Researcher: The target is a DUF1775 domain-containing protein from Tianweitania sediminis: MLKLAAAAAMTAALMGQALAHVSIEPAEAPAESTYKGVLKVGHGCEGAATTSIRVQIPEGVIAVKPMPKAGWELSTKVESYSEPVRYYDQSLTEGVREIAWTGGKLPDDWYDEFVFRARLPKAEPGTVIRFPVVQDCEATTVRWIEVPAEGQDSHDLKEPAPEVTITPAAPHHH

The starting nanobody, numbered sequentially: EVQLVESGGGVVQPGGSLRLSCVASRIPFSRYTFAWYRQTPGNQRDWLATILKSGKPFYADSVKGRFTVSRDNAKNTVYLQMNSLRPEDTALYYCRDLRSDYWGQGTLVTVSS

The two are predicted to dock like this:
């Protein structure tokens, strides 16, 4: 009885794997655009509630502003950029490189979103930008940080980093 | 190691058409995004078109409406159909998968009267 119930639970968890991934939307966005990044969290970690979401902001993504979330403590790490980046009439030399929402409790059966705004970089259309996420739960951690190796697709990975595909910049920007 | 071989270039009159091919090997082609570029002497490579693994295309404004990118996953081939060619389209044309810095030999397109 107990062994059969345990096997069934593990099978159900595997069948829901795609819905369990932390992901980001929109999945496509224009180069050099203002981007509203929505991190989607559909499950906890092995049934435990989510207590922290931490996202790394990749090089080239600038002007980052996280959205406060009721019931969560918001913090950021500001770091120097490797090179100054032009933003309107300014030359930015530093910015937010990590956002953390901590101290909350998102039950495994519930869905929530964690949101920030940013400016996407100049990049070749089709370029993939990744936002690694560390999801802490009450007893465990899931690291959504995997990047496809040569020959792999993101769908081959168990814990892929959320990704955004860059589309052509809007015509009015030039 | 990825290998990409471009072909189909040649000499054509203004207003003419050419179809370029890019055959990929040593990769699971259907999982990759490819793009076409061109280069004239003394200049950087210009992006022309991208075709996502889903088959969704993007185009540079300079070629939109004249060029069409497509893919045939069964043949591991990316195509660039070039119509209404102009003298300024004269260049060496390359394809590339977007995860790599590899550049092949390219295929030469010459548009002249």
């Amino acid at each position: 009885m107990l062994k059969l119930a345990a096997a069934a639970a593990m099978t159900a968890a595997l069948m829901g794997q795609a819905l369990a991934h932390v992901s980001i939307e929109p999945a496509e966005a224009p180069a050099e655009s203002t981007y509203k990044g929505v991190l989607k969290v559909g499950h906890g970690c092995e049934g435990a509630a989510t207590t922290s979401i931490r996202v790394q902001i990749p090089e080239g993504v600038i002007a980052v502003k996280p959205m406060p979330k009721a019931g969560w403590e918001l913090s950021t790490k500001v770091e120097s950029y490797s090179e100054p980046v032009r933003y309107y009439d300014q030359s930015l030399t530093e910015g937010v490189r990590e956002i953390a929402w901590t101290g909350g409790k998102l039950p495994d059966d519930w869905y929530d979103e964690f949101v920030f705004r940013a400016r996407l970089p100049k990049a070749e259309p089709g370029t993939v930008i990744r936002f690694p996420v560390v999801q802490d739960c009450e007893a465990t951690t899931v690291r959504w940080i995997e990047v496809p190796a040569e020959g792999q697709d993101s769908h081959d990975l168990k814990e892929p980093a959320p990704e955004v595909t860059i589309t052509p910049a809007a015509p009015h920007h030039h | 190691e990825v290998q990409l071989v471009e072909s189909g270039g040649g000499v054509v009159q203004p207003g003419g058409s050419l179809r370029l091919s890019c055959v990929a090997s040593r990769i699971p082609f259907s999982r990759y995004t490819f793009a076409w570029y061109r280069q004239t002497p003394g200049n950087q490579r210009d992006w022309l078109a991208t075709i996502l693994k889903s088959g969704k295309p993007f185009y540079a404004d300079s070629v939109k409406g004249r060029f069409t990118v497509s893919r045939d996953n069964a043949k591991n081939t990316v195509y660039l159909q070039m119509n209404s060619l102009r003298p300024e389209d004269t260049a060496l044309y390359y394809c590339r998968d977007l995860r790599s810095d590899y550049w092949g030999q390219g295929t030469l397109v010459t548009v002249s009267s």

Modeller: The structures and binding effects here, however plausible, are computed rather than measured.

Researcher: Round one changes the nanobody with Y32G and L52S. Y32 hydrogen-bonds to the target's G151 backbone, and L52 rests on its T165. Is this a gain-of-binding variant?

Modeller: No, predicted binding falls sharply, with no credible pose. Both side chains shrink, probably leaving two patches unsupported.

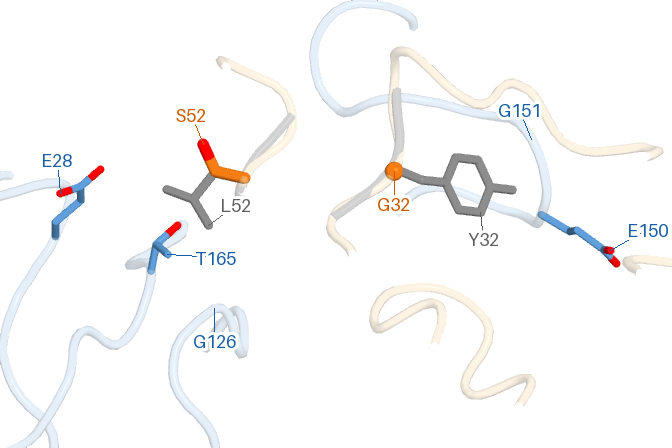
L52S and Y32G on the earlier pose near target G151 and T165, with old side chains gray, new ones orange and target residues blue. In every panel, a dashed line is a polar contact in that particular model; the description keeps to bonds found in a majority of the models.

Researcher: Assess whether R31P, F58Y and R96L damage binding. The arginines form salt bridges with target D156 and E124 respectively, and F58 lies against P125, T167 and P168.

Modeller: They do, severely, in the prediction. No dependable pose emerges, perhaps because two charge pairs disappear together.

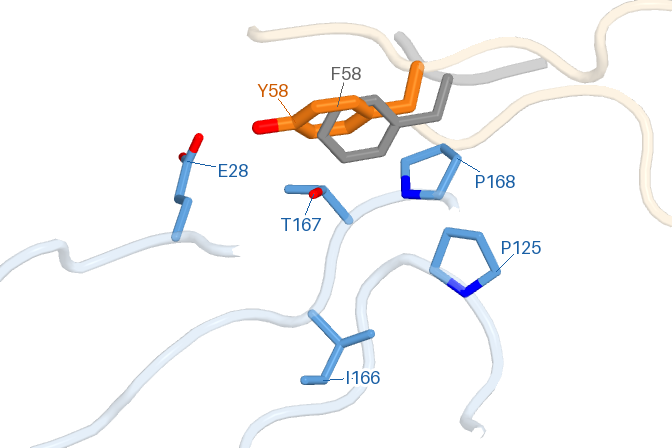
F58Y beside target P125, T167 and P168.

Researcher: How's binding affected by P28Y, T50F and R99L? P28 touches target G151, while T50 and R99 hydrogen-bond to the backbones of P125 and A149.

Modeller: Very negatively, as modelled, with no settled pose. Neither phenylalanine nor leucine can make those side-chain bonds, and the rings may crowd the interface.

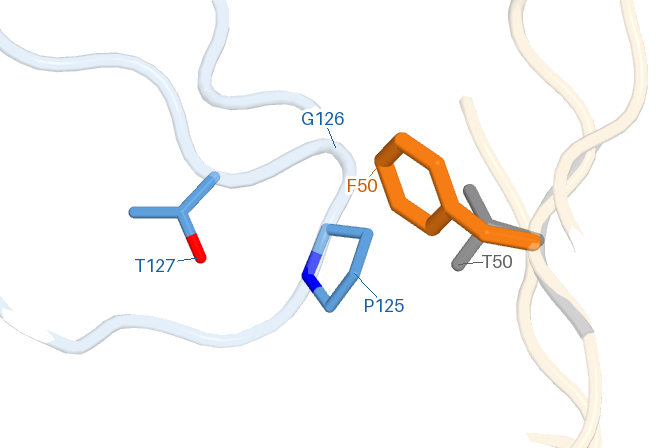
T50F on the earlier pose near target P125 and G126.

Researcher: Do R31N and R99H gain binding? R31 contacts target D153 and D156, and R99 bonds to A149.

Modeller: No, the predicted effect is neutral. N31 bonds to the target's G151 backbone, Y32 stops doing so, and H99 finds no lasting partner. Both arginines seem replaceable here.

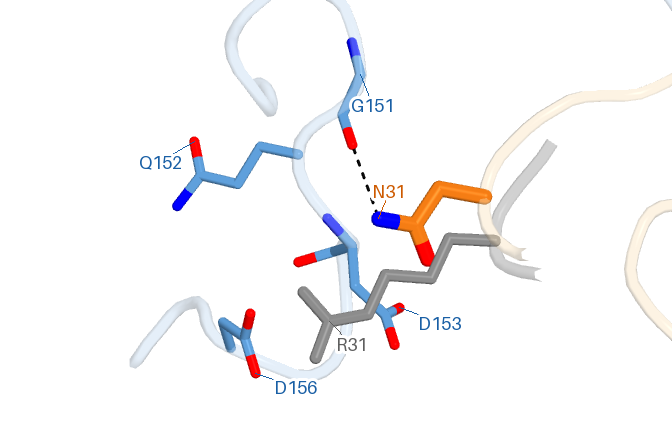
R31N near target G151, D153 and D156.

Researcher: Does R31N with F58Y do damage? They replace the bridge to target D156 and the ring on P125, T167 and P168.

Modeller: Yes, predicted binding suffers. N31 again bonds to target G151, while Y58 bonds to E28 but leaves P125. That lost packing may matter, though the tyrosine's effect isn't isolated.

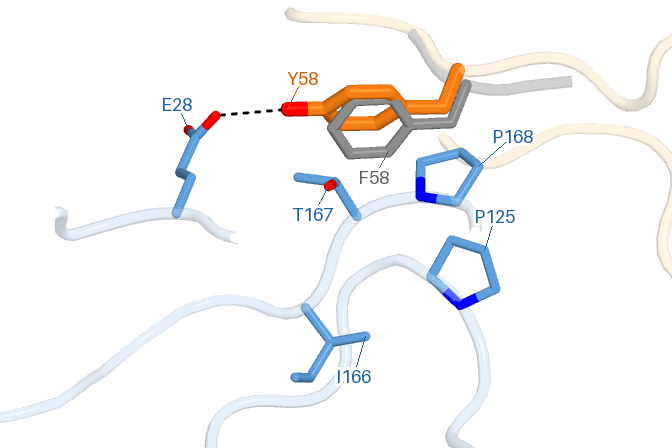
F58Y among target E28, P125, T167 and P168.

Researcher: What about T33R with F58Y? T33 only grazes target G126, and F58 covers the proline patch.

Modeller: Binding is expected to be far weaker, and the placement is unreliable. A long arginine may not fit at 33, adding to any cost of the tyrosine.

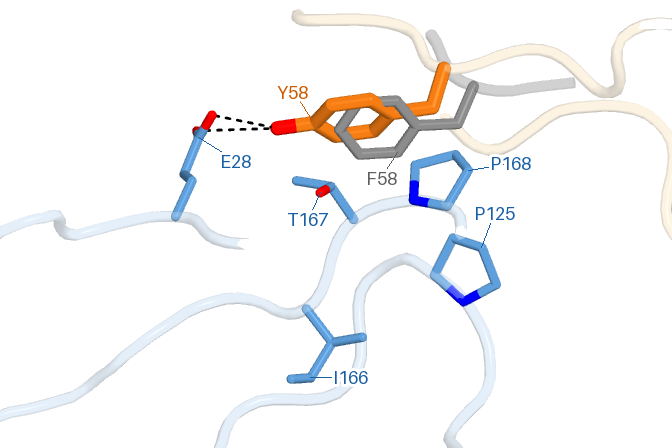
F58Y near target P125 and P168.

Researcher: Are R31L, F58D and R99F a gain? The old residues contact target D156, the prolines and A149, respectively.

Modeller: No, they bring a large predicted loss and no convincing pose. Aspartate puts charge against nonpolar rings, a plausible cause, though both arginines go too.

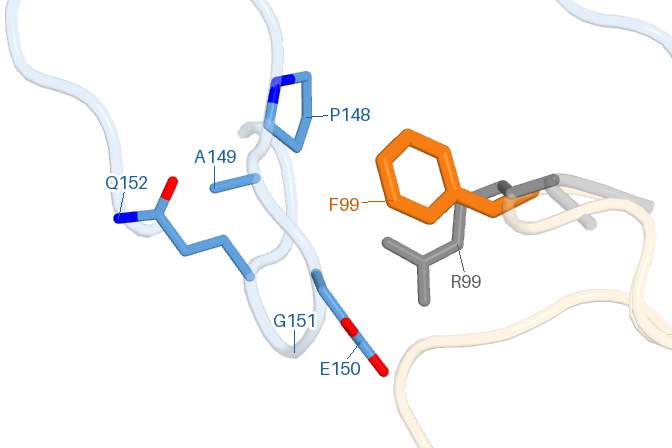
R99F on the earlier pose near target A149 and E150.

Researcher: Assess whether K56R, L98M and R99M hurt. K56 pairs with target E28, L98 sits on G126, and R99 bonds to A149.

Modeller: They don't; predicted binding improves, and this replaces the starting design as the reference. R56 and M98 keep the old partners, while M99 brushes target V128, R130 and E163. The pose shifts, bringing nanobody V2 onto target E150. Flexible methionines may ease that shift, but no single change can be credited.

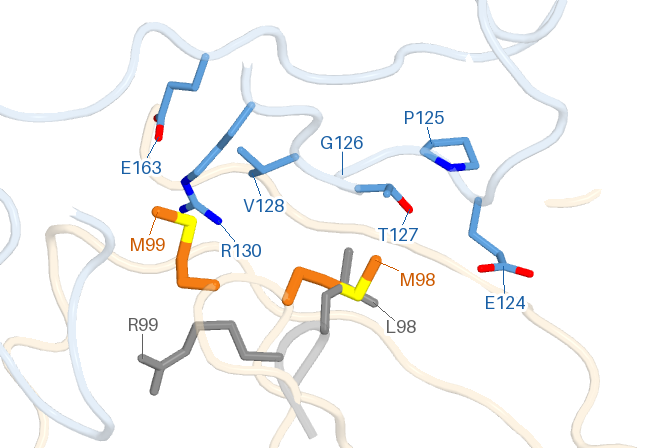
L98M and R99M near target G126, V128, R130 and E163.

Researcher: How do I27V and R56W affect binding? I27 skims target G151, and R56 bridges to E28.

Modeller: Very negatively, by prediction. V27 still skims G151, but W56 holds no steady contact, so the missing salt bridge is the likelier cause.

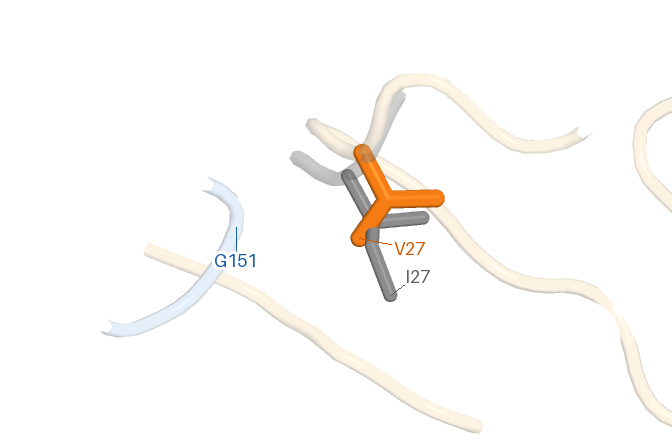
I27V beside target G151.

Researcher: Do P28N and T33V gain anything? P28 now lies along target G151 to D153, and T33 grazes G126.

Modeller: No, modelled binding is about level. Both new residues make only faint contact. Nanobody V2 and Y32 gain hydrogen bonds while R31 loses a bridge to target D153, which may even out.

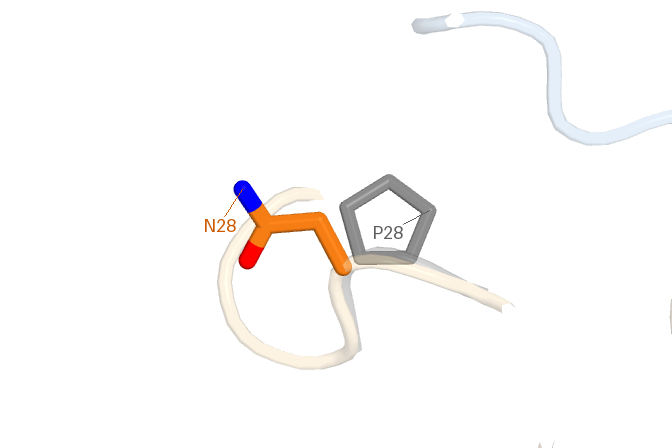
P28N, with the old binder laid onto the new pose and no target residue close enough to draw.

Researcher: Are P28T and L52M damaging? P28 has that same contact, and L52 now hardly reaches target E28, G126 and T165.

Modeller: No, predicted binding improves, making this the reference. T28's backbone bonds to target D153, and M52 packs against E28 and T165. Unlike proline, threonine has a backbone NH to donate, and methionine reaches farther than leucine; either could help.

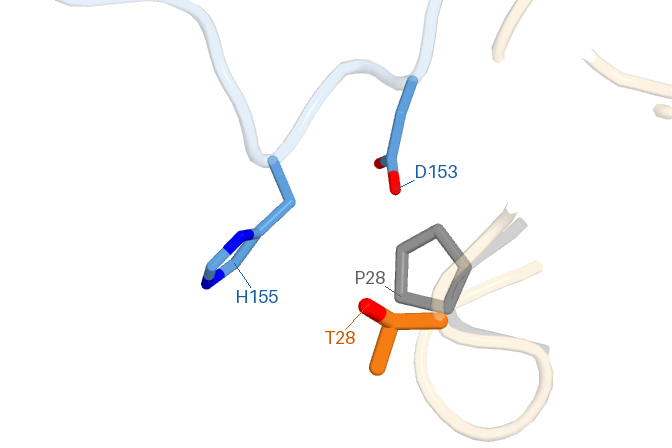
P28T near target D153 and H155, with the old binder laid onto the new pose.

Researcher: How's binding affected by M52Y and D101R? M52 rests on target E28 and T165, and D101 is just within reach of E150.

Modeller: It drops steeply in the model. Y52 bonds to the target's G126 and I166 backbones, and R101 to that of P148, while F58 leaves T167. The added bonds make so large a loss hard to explain.

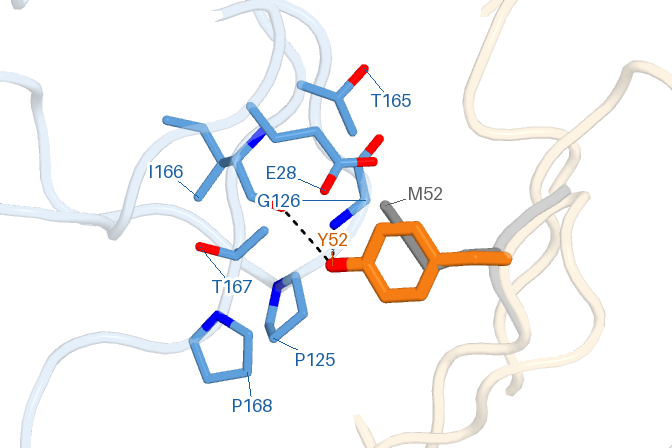
M52Y among target G126, T165 and I166.

Researcher: Do T50G, F58L and S100Y gain binding? T50 and F58 both hold target P125, and S100 touches P148.

Modeller: No, the computed loss is large, with no trustworthy pose. Trimming both residues probably undermines the grip on P125.

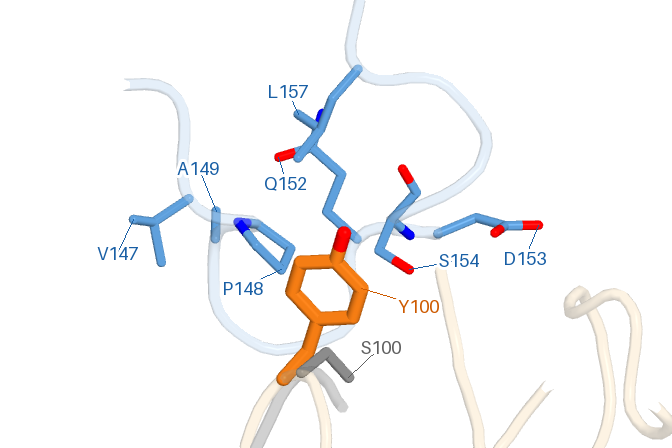
S100Y on the earlier pose near target P148 and A149.

Researcher: Assess whether Y32K and S54D do harm. Y32 now bonds to target D153 and S154, and S54 has no regular partner.

Modeller: They don't; binding is predicted to improve, and this becomes the reference. K32 bonds to the target's G151 and Q152 backbones and lies against D153, which R31 bridges again. Positive charge plausibly suits this acidic loop. D54 makes no stable contact, though an indirect contribution remains possible.

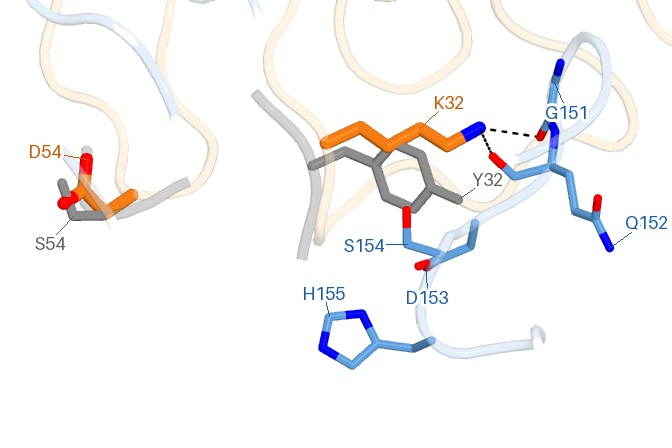
Y32K and S54D, with target G151, Q152 and D153.

Researcher: What do T50V, R96I and D97G do? T50 bonds to target P125, R96 pairs with E124, and D97 grazes G151.

Modeller: Predicted binding falls heavily, and the pose is uncertain. Valine keeps threonine's shape without its hydroxyl and isoleucine has no charge, so two polar anchors are probably lost.

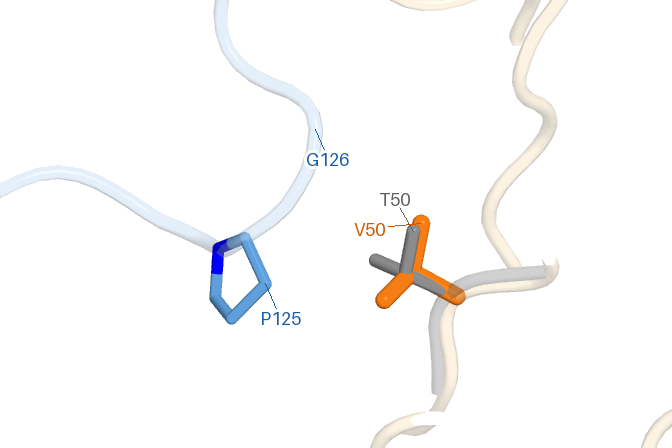
T50V on the earlier pose near target P125 and G126.

Researcher: Is I27V with R96F a gain? I27 now packs against target G151, and R96 bridges to E124.

Modeller: No, it loses predicted binding. V27 makes only slight contact and F96 nothing steady. Every variant replacing R96 has fared worse, suggesting that E124 needs its positive partner.

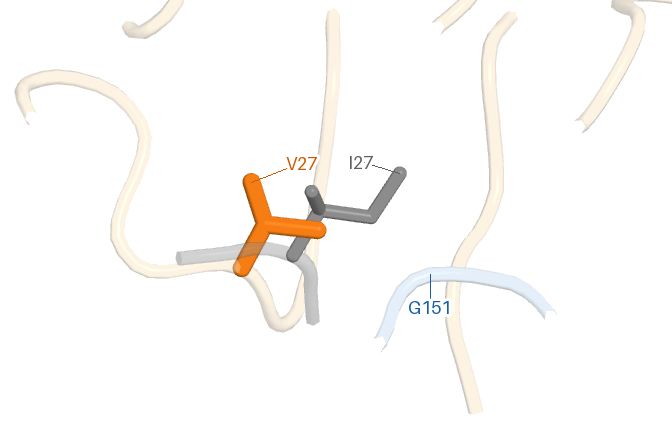
I27V next to target G151.

Researcher: Do T28M and S100N damage binding? T28 touches target D153, while S100 nestles against P148, E150 and G151 and bonds to G151's backbone.

Modeller: They do; modelled binding suffers. M28 and N100 bond to the target's G151 and P148 backbones respectively, but K32 loses its G151 bond and D153 contact. Larger side chains may disturb the fit around this loop.

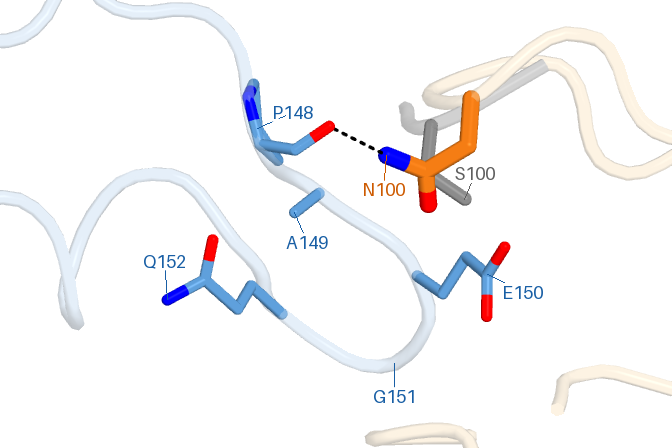
S100N near target P148, E150 and G151.

Researcher: Which design is best overall, and what does this target want?

Modeller: The one carrying P28T, Y32K, L52M, S54D, K56R, L98M and R99M, predicted to bind far better than the start, with a confidently modelled interface: EVQLVESGGGVVQPGGSLRLSCVASRITFSRKTFAWYRQTPGNQRDWLATIMKDGRPFYADSVKGRFTVSRDNAKNTVYLQMNSLRPEDTALYYCRDMMSDYWGQGTLVTVSS

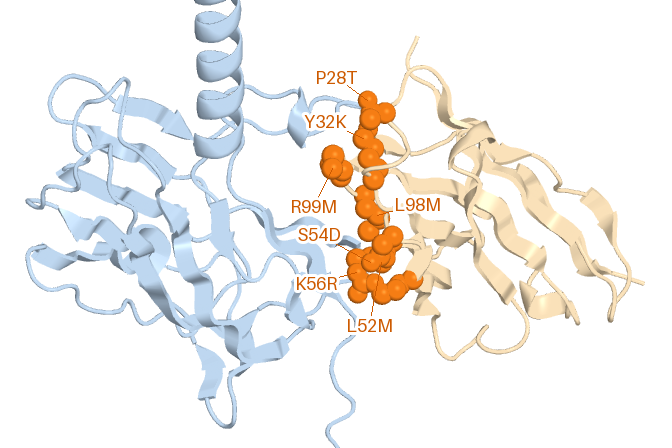
The final complex, target pale blue and binder pale orange, with changed side chains as orange spheres.

The predictions favor positive side chains facing the target's acidic ones: R96 at E124, R56 at E28, and R31 and K32 around D153, though R31 proved replaceable earlier on. Around the target's E124, P125 and P168, they favor the nanobody's Y37, W47 and F58 rings and T50's hydroxyl. Isoleucine at 27 and small polar residues at 28 and 100 suit the target's P148 to D153 stretch, and flexible methionines suit 52, 98 and 99.

Since changes came in groups, individual roles are inferred. The predictions argue against removing the charge at 56 or 96, replacing T50 or F58, and putting a bulky ring at 52 or 100, even where it adds hydrogen bonds.